# Reading an ABM-domain interface, one replacement at a time

The target is an ABM domain-containing protein from the Terrabacteria group.

Target sequence: MAIAIIADVPGQTKEGYEQTIRLLGDALKEAHGFIMHFSYPVEGGWHVVEVWESSRDAAEWFARHVHPNLPPDIKPERHVQELHTLIRR

Starting binder, a 66-residue minibinder: SREERVMNALLPYNPFFYEAYQLKKAGASEKELRKLAYRLYKEAKENGKELDEEDLEEVFKILKEI

In silico complex, binder last:
């Protein structure tokens, strides 16, 4: 069952987010189970939403690729949301 | 579901996930991975996560698969 990762990233900036995307974005597109990623600024940080085929795929990607490449003061607060419906192009 | 409830409880513990990945790359035995799963399970419970005794096996499965 597809899931969403909902993340609030306190202290993240546009520049910091874009640098992470420059580093990891191409690999993310090819990650097993990846479906979609979008983000936007919020007060005091950044908000990221992803859709994955499974929470294990999302956790694997984050642990192997995102976690070791985040600045030590950037600590995303993440939540798995089970999806009832997913409609894709 | 049990899978997603357990995953949500474990999401703050990426250092354990990364350690599991490194152990698997190094060829560590299933016994080593189960020890790590128990450490993660205990740490999460001690920090107030909702995990029952049956969830330990799910923690191990998650570490095995990531």
């Amino acid at each position: 069952m597809a899931i969403a990762i909902i993340a609030d990233v306190p202290g993240q900036t546009k520049e910091g987010y874009e640098q992470t995307i420059r580093l990891l974005g191409d690999a993310l597109k090819e990650a097993h189970g990846f479906i979609m990623h979008f983000s936007y600024p919020v007060e005091g940080g950044w908000h990221v939403v992803e859709v994955w085929e499974s929470s294990r795929d999302a956790a694997e990607w984050f642990a192997r690729h995102v976690h070791p490449n985040l600045p030590p003061d950037i600590k995303p607060e993440r939540h798995v949301q089970e999806l009832h419906t997913l409609i894709r192009r | 579901s049990r899978e997603e409830r357990v995953m949500n409880a474990l999401l703050p513990y990426n250092p354990f996930f990364y350690e599991a990945y490194q152990l698997k790359k190094a060829g560590a035995s299933e016994k080593e991975l189960r020890k790590l799963a128990y450490r993660l399970y205990k740490e999460a419970k001690e920090n107030g996560k909702e995990l029952d005794e049956e969830d330990l096996e799910e923690v191990f499965k998650i570490l095995k698969e990531i």

The structures, contacts and changes in binding described here are all computed by models; none has been measured.

## The first turn of helix 2 and the polar side of helix 1

Trial 1 takes the starting design as its baseline and makes one replacement, P15→D. P15 sits early in the binder's helix 2, where it rests against the target's H67. The replacement is predicted to boost binding, so D15 is carried forward. The new side chain lies only lightly against the target's H67 and K75. A likely reason is charge: an acidic group suits a neighborhood that includes a lysine better than a neutral proline does.

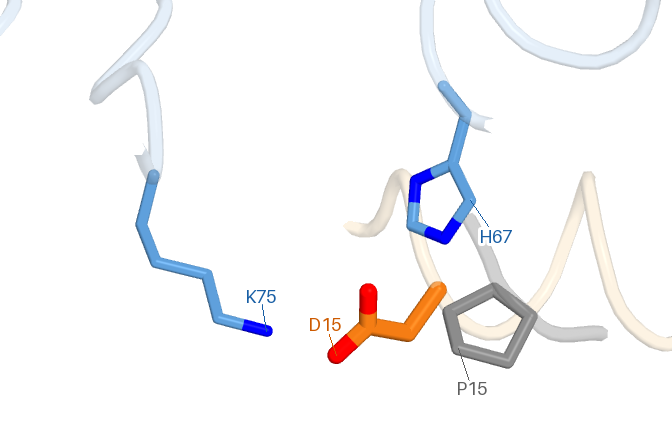
P15→D beside the target's H67 and K75, with the old side chain in gray, the new one in orange and the target's residues in blue. Dashes in these pictures mark polar contacts in a single prediction; the discussion ignores those that don't recur across predictions.

Trial 2 turns to helix 1 with N8→W. In the baseline, the binder's N8 hydrogen-bonds to the target's S55 and E82 and lies against V80. The tryptophan variant ranks worse, and N8 stays. W8 keeps the hydrogen bond to S55 and still covers V80, but it only leans on E82 instead of bonding to it. Elsewhere, the binder's E4 loses its hydrogen bond to the backbone of the target's M1. Trading a compact polar side chain for a large, mostly greasy one probably costs more polar pairing than the added surface returns.

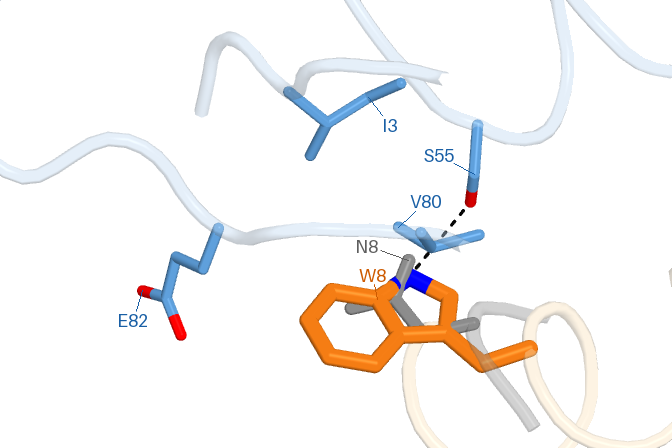
N8→W near the target's I3, S55, V80 and E82.

Trial 3 makes four replacements together: N8→Y, L11→V, Y21→D and I66→E. N8 has the polar contacts just described. L11 fills a greasy patch made by the target's I5, S55, A59 and V80. Y21 lies on R64, and I66, at the binder's C-terminal end, covers A59 and E60 while its backbone hydrogen-bonds to R64. The combination is predicted to diminish binding severely, and the baseline stands. The model offers no trustworthy placement for this variant, so its new contacts can't be read, and the trial can't say which replacement does the harm.

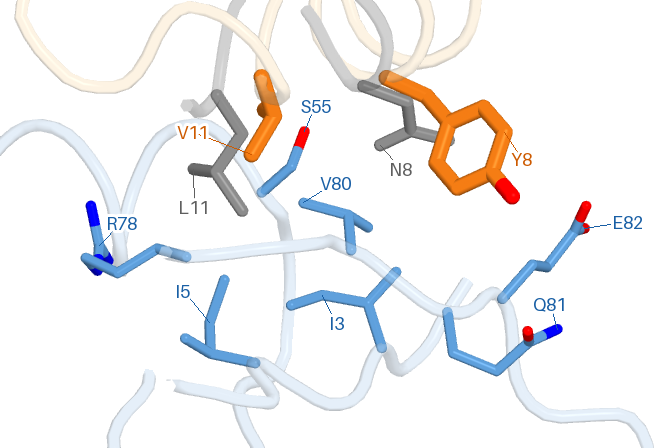
N8→Y and L11→V, two of the four replacements, near the target's I3, I5, S55, R78, V80, Q81 and E82.

## The C-terminal end and the L11 pocket

Trial 4 tests the last residue alone, with I66→S. The baseline isoleucine covers the target's A59 and E60, and its backbone hydrogen-bonds to R64. With serine there, the design ranks far worse and is set aside. S66 makes only glancing contact with the target's R56, E60 and R64, and the backbone hydrogen bond is gone. Several neighbors also loosen: M7 leaves A59, N8 leaves V80 and E65 no longer lies against R56. Serine is probably too small and too polar to replace the greasy cover that isoleucine provides.

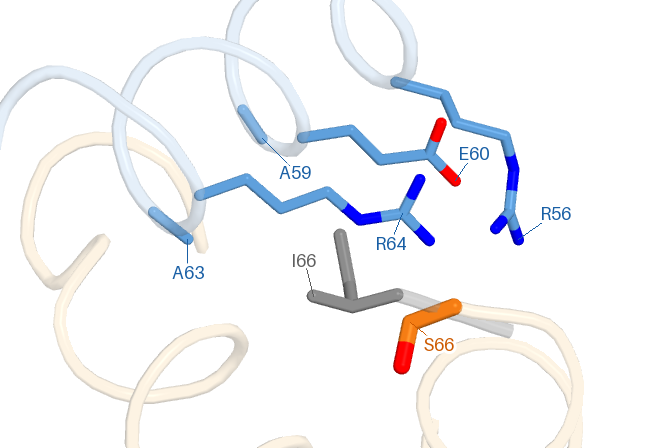
I66→S near the target's R56, A59, E60, A63 and R64.

Trial 5 enlarges the side chain at the center of helix 1, L11→W. The leucine's partners are the target's I5, S55, A59 and V80. Predicted binding falls sharply, so L11 remains. W11 actually reaches more widely, touching I5, A58, A59, F62, R78 and V80, though it gives up S55. Broader contact is evidently not enough here; the tryptophan may simply be too bulky for a site that leucine fills.

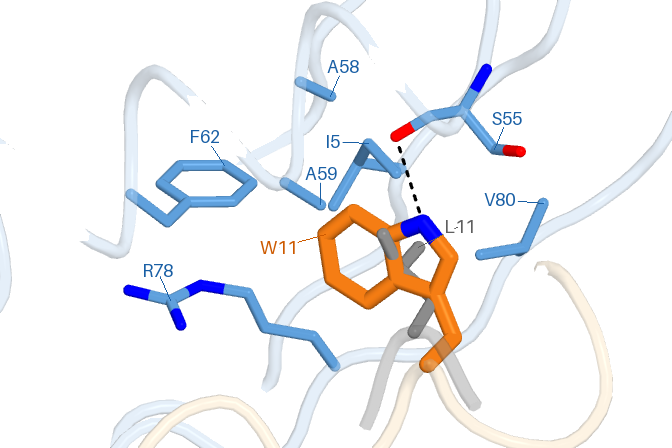
L11→W among the target's I5, S55, A58, A59, F62, R78 and V80.

## The aromatic face of helix 2

In trial 6 the replacement is Y18→K. The binder's Y18 lies across the target's H67 and P68. The lysine variant ranks far worse, leaving the baseline unchanged. K18 still rests on H67 but no longer covers P68. The binder's N14 picks up a hydrogen bond to the backbone of P76, while L11 loses its contact with A59. The likely problem is the loss of a broad aromatic ring, which a slender charged chain can't replace.

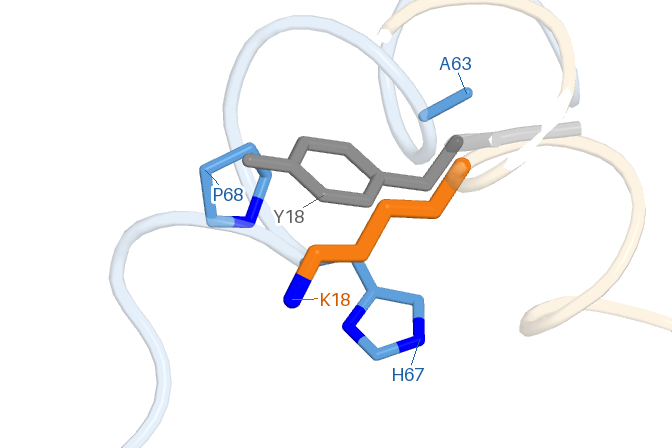
Y18→K near the target's A63, H67 and P68.

Trial 7 combines N14→Q, D15→A, F17→I and Y18→F, all in helix 2. In the baseline, N14 touches the target's F62 and hydrogen-bonds to R78, D15 sits lightly by H67 and K75, F17 covers A59, and Y18 covers H67 and P68. Together the four are predicted to diminish binding by a wide margin, and none is kept. Q14 stays on F62 but now hydrogen-bonds to the backbone of A63 instead of to R78. A15 keeps only a faint touch on H67, I17 moves from A59 to A63, and F18 adds A63 to its old partners. The binder's L11 also loses A59, and E65 loses R56. With so much changing at once, the blame can't be assigned.

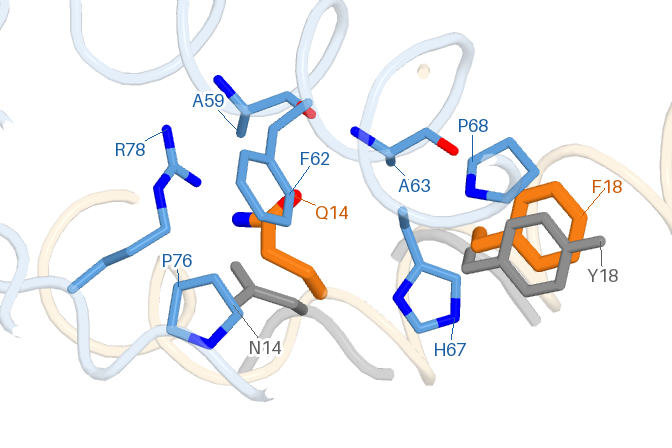
N14→Q and Y18→F, two of the four replacements, near the target's A59, F62, A63, H67, P68, P76 and R78.

Trial 8 replaces the next tyrosine along, Y21→H. Y21 lies against the target's R64. Histidine ranks worse here, though not drastically so, and Y21 stays. H21 still rests on R64; the listed loss is elsewhere, where the binder's E65 leaves R56. One possible reason is size, since histidine offers a smaller ring than tyrosine.

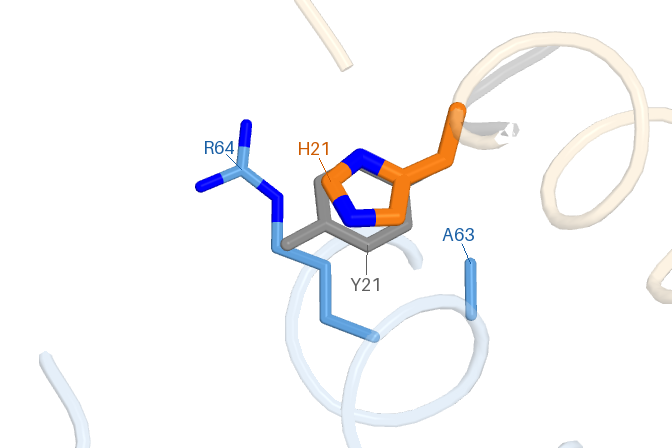
Y21→H near the target's A63 and R64.

Trial 9 adds a single hydroxyl group, F17→Y. The binder's F17 sits on the target's A59. The change is small on paper, yet the design ranks far worse, and F17 is retained. Y17 touches both A59 and A63, but the whole binder shifts. S1 and E3 gain hydrogen bonds to E82 and S55, and E4 swaps the backbone of M1 for that of E82, while M7 lets go of R56 and A59. The added polar group may be poorly suited to a spot lined by alanines.

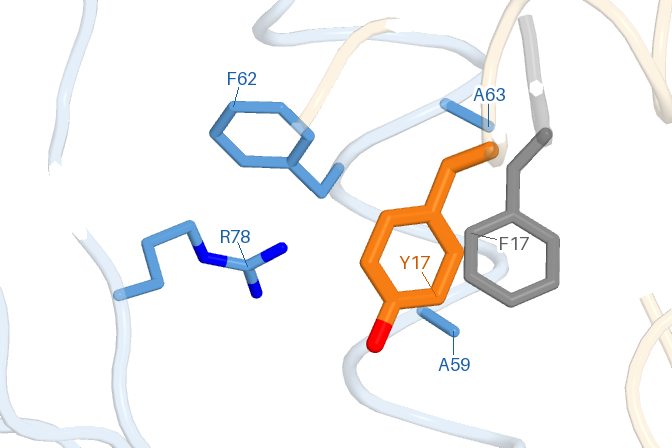
F17→Y near the target's A59, F62, A63 and R78.

## Helix 1 against S55, R56 and A59

Trial 10 puts a charge into helix 1 with M7→E. The binder's M7 covers the target's S55, R56 and A59. Glutamate is predicted to diminish binding strongly, so the methionine stays for now. The model can't place this variant reliably, so there are no new contacts to interpret. Although R56 is a natural partner for an acid, the charge may be a poor match for the greasier surface at A59.

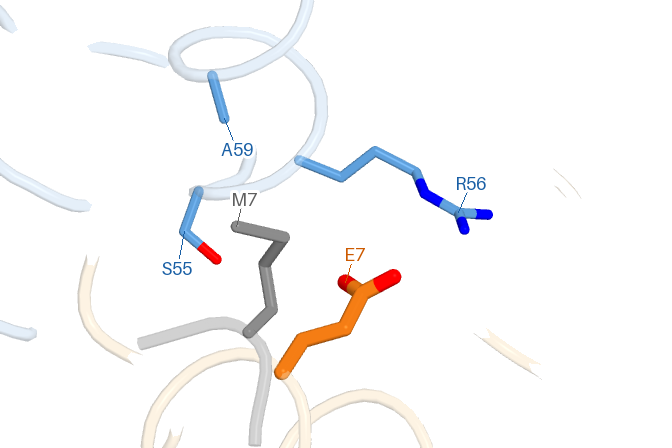
M7→E near the target's S55, R56 and A59.

Trial 11 spans both helices with E4→L, L11→N, D15→F and Y18→F. E4 hydrogen-bonds to the backbone of the target's M1, L11 fills its greasy patch, D15 lies near H67 and K75, and Y18 covers H67 and P68. The set ranks far worse, and the baseline holds. Again there is no dependable pose. The trial swaps polar for greasy and greasy for polar at once, and nothing separates their effects.

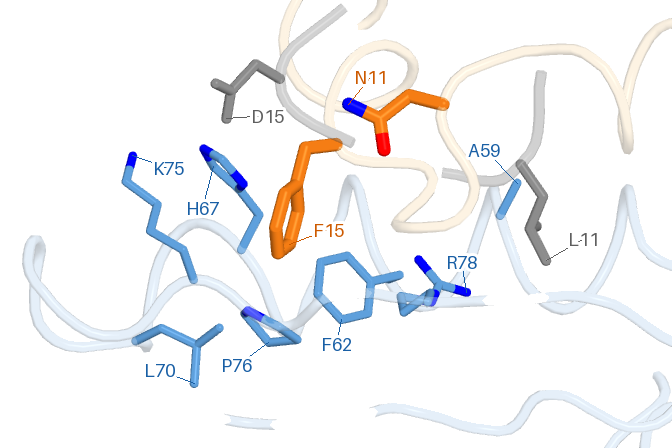
L11→N and D15→F, two of the four replacements, with the variant laid onto the earlier design's pose near the target's A59, F62, H67, L70, K75, P76 and R78.

Trial 12 returns to position 11 with a mid-sized aromatic, L11→F. The leucine still contacts the target's I5, S55, A59 and V80. Phenylalanine also causes a large predicted drop, and L11 is kept. F11 holds all of those partners and adds R78. Around it, however, M7 loses A59, and N14 loses both F62 and its hydrogen bond to R78, even as D15 and F17 gain contacts. The larger ring probably fits only by disturbing its neighbors.

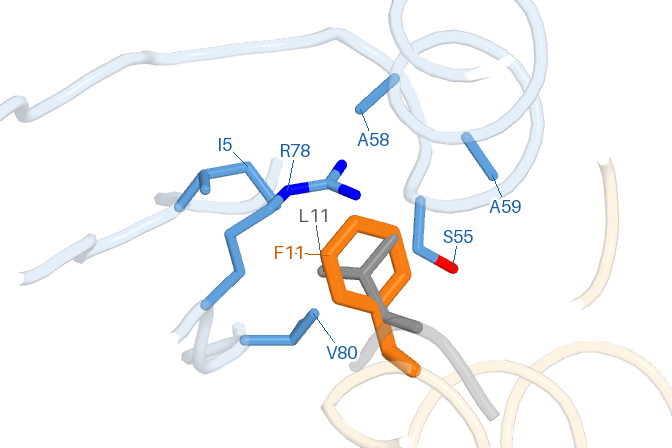
L11→F near the target's I5, S55, A58, A59, R78 and V80.

## R64, R78 and the far end of the binder

Trial 13 tries a polar, non-aromatic side chain at position 21, Y21→Q. The baseline tyrosine covers the target's R64. This replacement ranks far worse and is dropped. Q21 leaves R64 and merely grazes A63, while M7 loses A59 and E65 loses R56. Without its ring, the residue probably offers too little surface to hold the arginine.

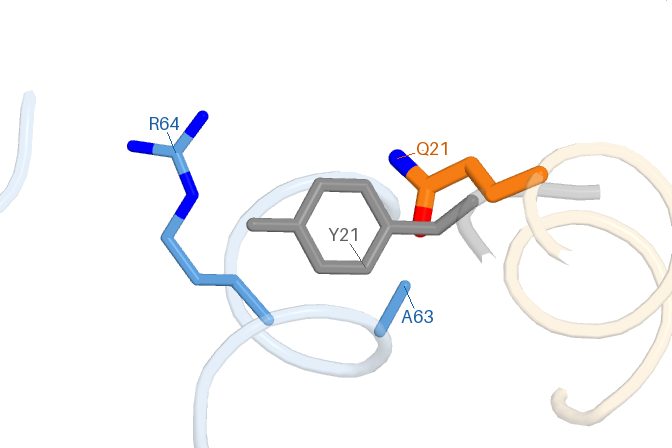
Y21→Q near the target's A63 and R64.

Trial 14 joins M7→A, A9→K, N14→D and E65→G. M7 covers the target's S55, R56 and A59; A9 has no steady contact; N14 touches F62 and hydrogen-bonds to R78; E65 forms a salt bridge with R56. The group is predicted to boost binding, and all four replacements join the baseline. A7 touches S55 and R56 only lightly, and K9 remains out of contact. D14 forms a salt bridge with R78 and a hydrogen bond to H67, while G65 hydrogen-bonds to R56 through its backbone. L11 now also reaches A58 and F62. The opposite charges of D14 and R78 are a plausible contributor, but the trial doesn't isolate any of the four.

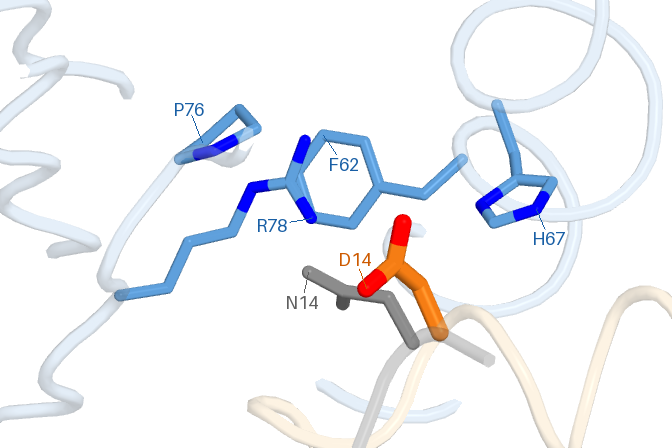
N14→D, one of the four replacements, near the target's F62, H67, P76 and R78.

Trial 15 moves away from the interface with V59→T in helix 4. V59 has no steady contact with the target. The variant ranks better, so T59 is carried forward. It makes no steady contact either, so the contacts don't explain the gain.

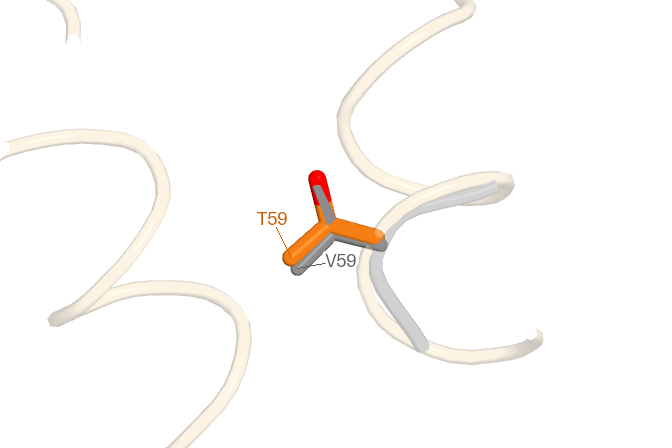
V59→T in the binder's helix 4, with no target residue close enough to be drawn.

Trial 16 groups D14→S, F17→P, K31→E and N47→E. D14 pairs with the target's R78 and H67, F17 sits on A59, and K31 and N47 lie off the interface. The combination ranks far worse, leaving the baseline as it was. The model again gives no usable pose, so the cause stays open among the four.

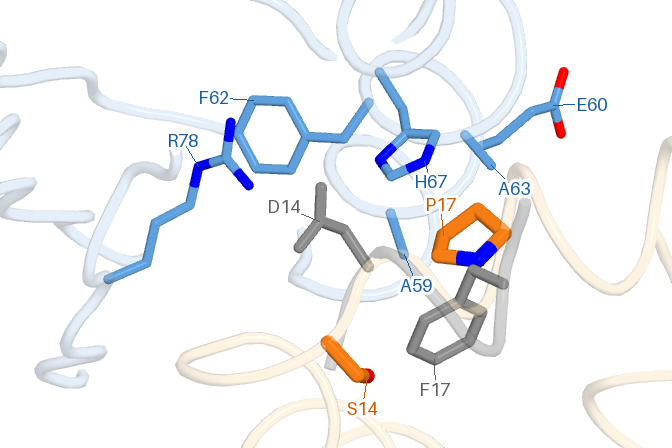
D14→S and F17→P, two of the four replacements, with the variant laid onto the earlier design's pose near the target's A59, E60, F62, A63, H67 and R78.

## Positions 17, 21 and 7 once more

Trial 17 swaps ring for branched chain with F17→L. F17's partner is the target's A59. Predicted binding drops by a large margin, and the phenylalanine stays. L17 still covers A59, so the listed contacts don't show what is lost; the missing aromatic surface is one possibility.

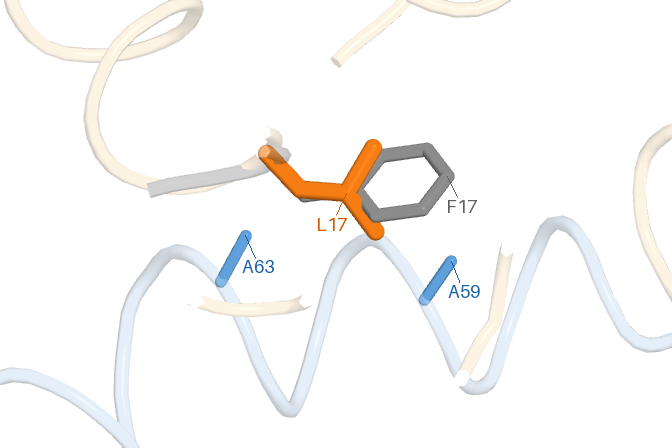
F17→L near the target's A59 and A63.

Trial 18 isolates Y21→D, placing an acid where the tyrosine covers the target's R64. The variant ranks worse, and Y21 is kept. D21 does form a salt bridge with R64, and Y18 gains A63, but A7 loses S55 and I66 loses A59. Charge attraction alone doesn't seem to make up for the tyrosine's broader surface.

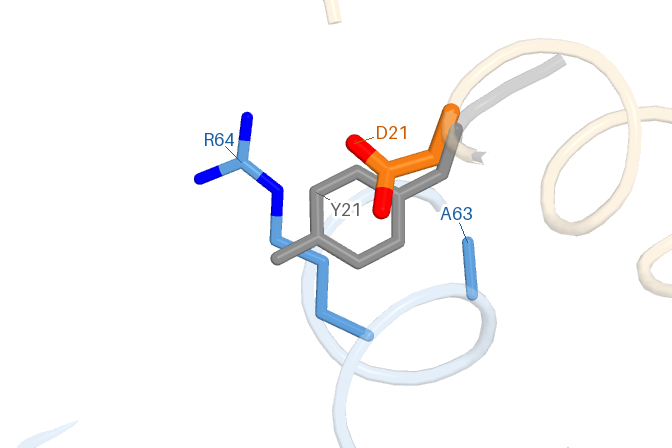
Y21→D near the target's A63 and R64.

Trial 19 enlarges the small residue now at position 7, A7→V. A7 lies against the target's S55. Valine is predicted to diminish binding, so the alanine remains. V7 keeps S55, E3 gains a salt bridge with R56 and Y18 gains A63, yet L11 loses S55 and A58. The extra bulk may disturb the neighboring leucine, though the contacts don't settle it.

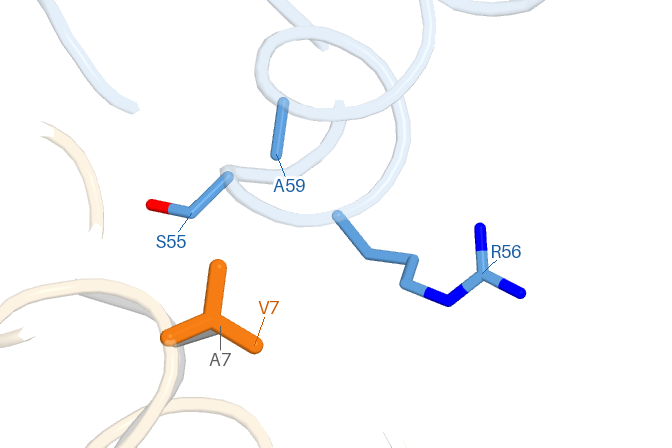
A7→V near the target's S55, R56 and A59.

## The best design

The best design is the one reached in trial 15. It carries M7→A, A9→K, N14→D, P15→D, V59→T and E65→G, and it ranks far better than the starting design.

Best binder: SREERVANKLLPYDDFFYEAYQLKKAGASEKELRKLAYRLYKEAKENGKELDEEDLEETFKILKGI

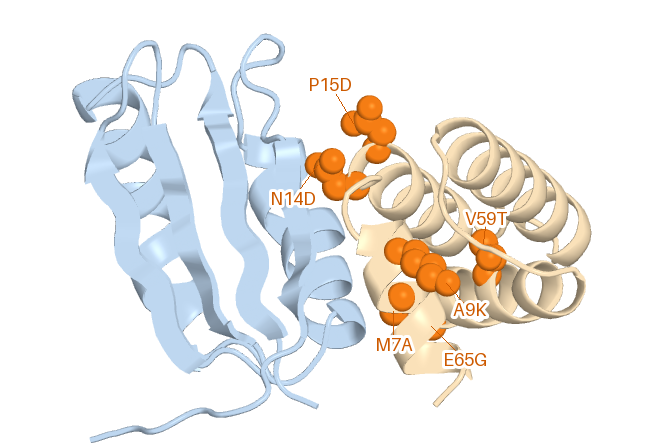
The whole complex, with the target in pale blue, the binder in pale orange and the side chains that differ from the start as orange spheres.

## What this target wants from a binder

The predictions favor a greasy core edged with well-placed polar groups. At position 11, leucine suits the pocket around the target's I5, A59 and V80; the larger tryptophan and phenylalanine both rank far worse. Position 17 favors phenylalanine on A59, since even tyrosine and leucine fall well short. Position 66 favors a greasy residue such as isoleucine against A59 and E60.

Tyrosines suit positions 18 and 21, over H67 and P68 and over R64. Lysine fails badly at 18, and at 21 neither histidine, glutamine nor aspartate matches the ring, even when aspartate gains a salt bridge.

Among the polar positions, asparagine at 8 is favored for its bonds to S55 and E82. Aspartate at 15 helps on its own, near H67 and K75. Aspartate at 14, facing R78, and alanine at 7 look promising, but both arrived in a group, so their separate worth is unproven; valine at 7 does rank worse than alanine.

What to avoid, then, is added bulk at 8 and 11, loss of the aromatic rings at 17, 18 and 21, and a charge at 7. The gain from threonine at 59 is a reminder that a replacement can matter in these predictions without touching the target at all.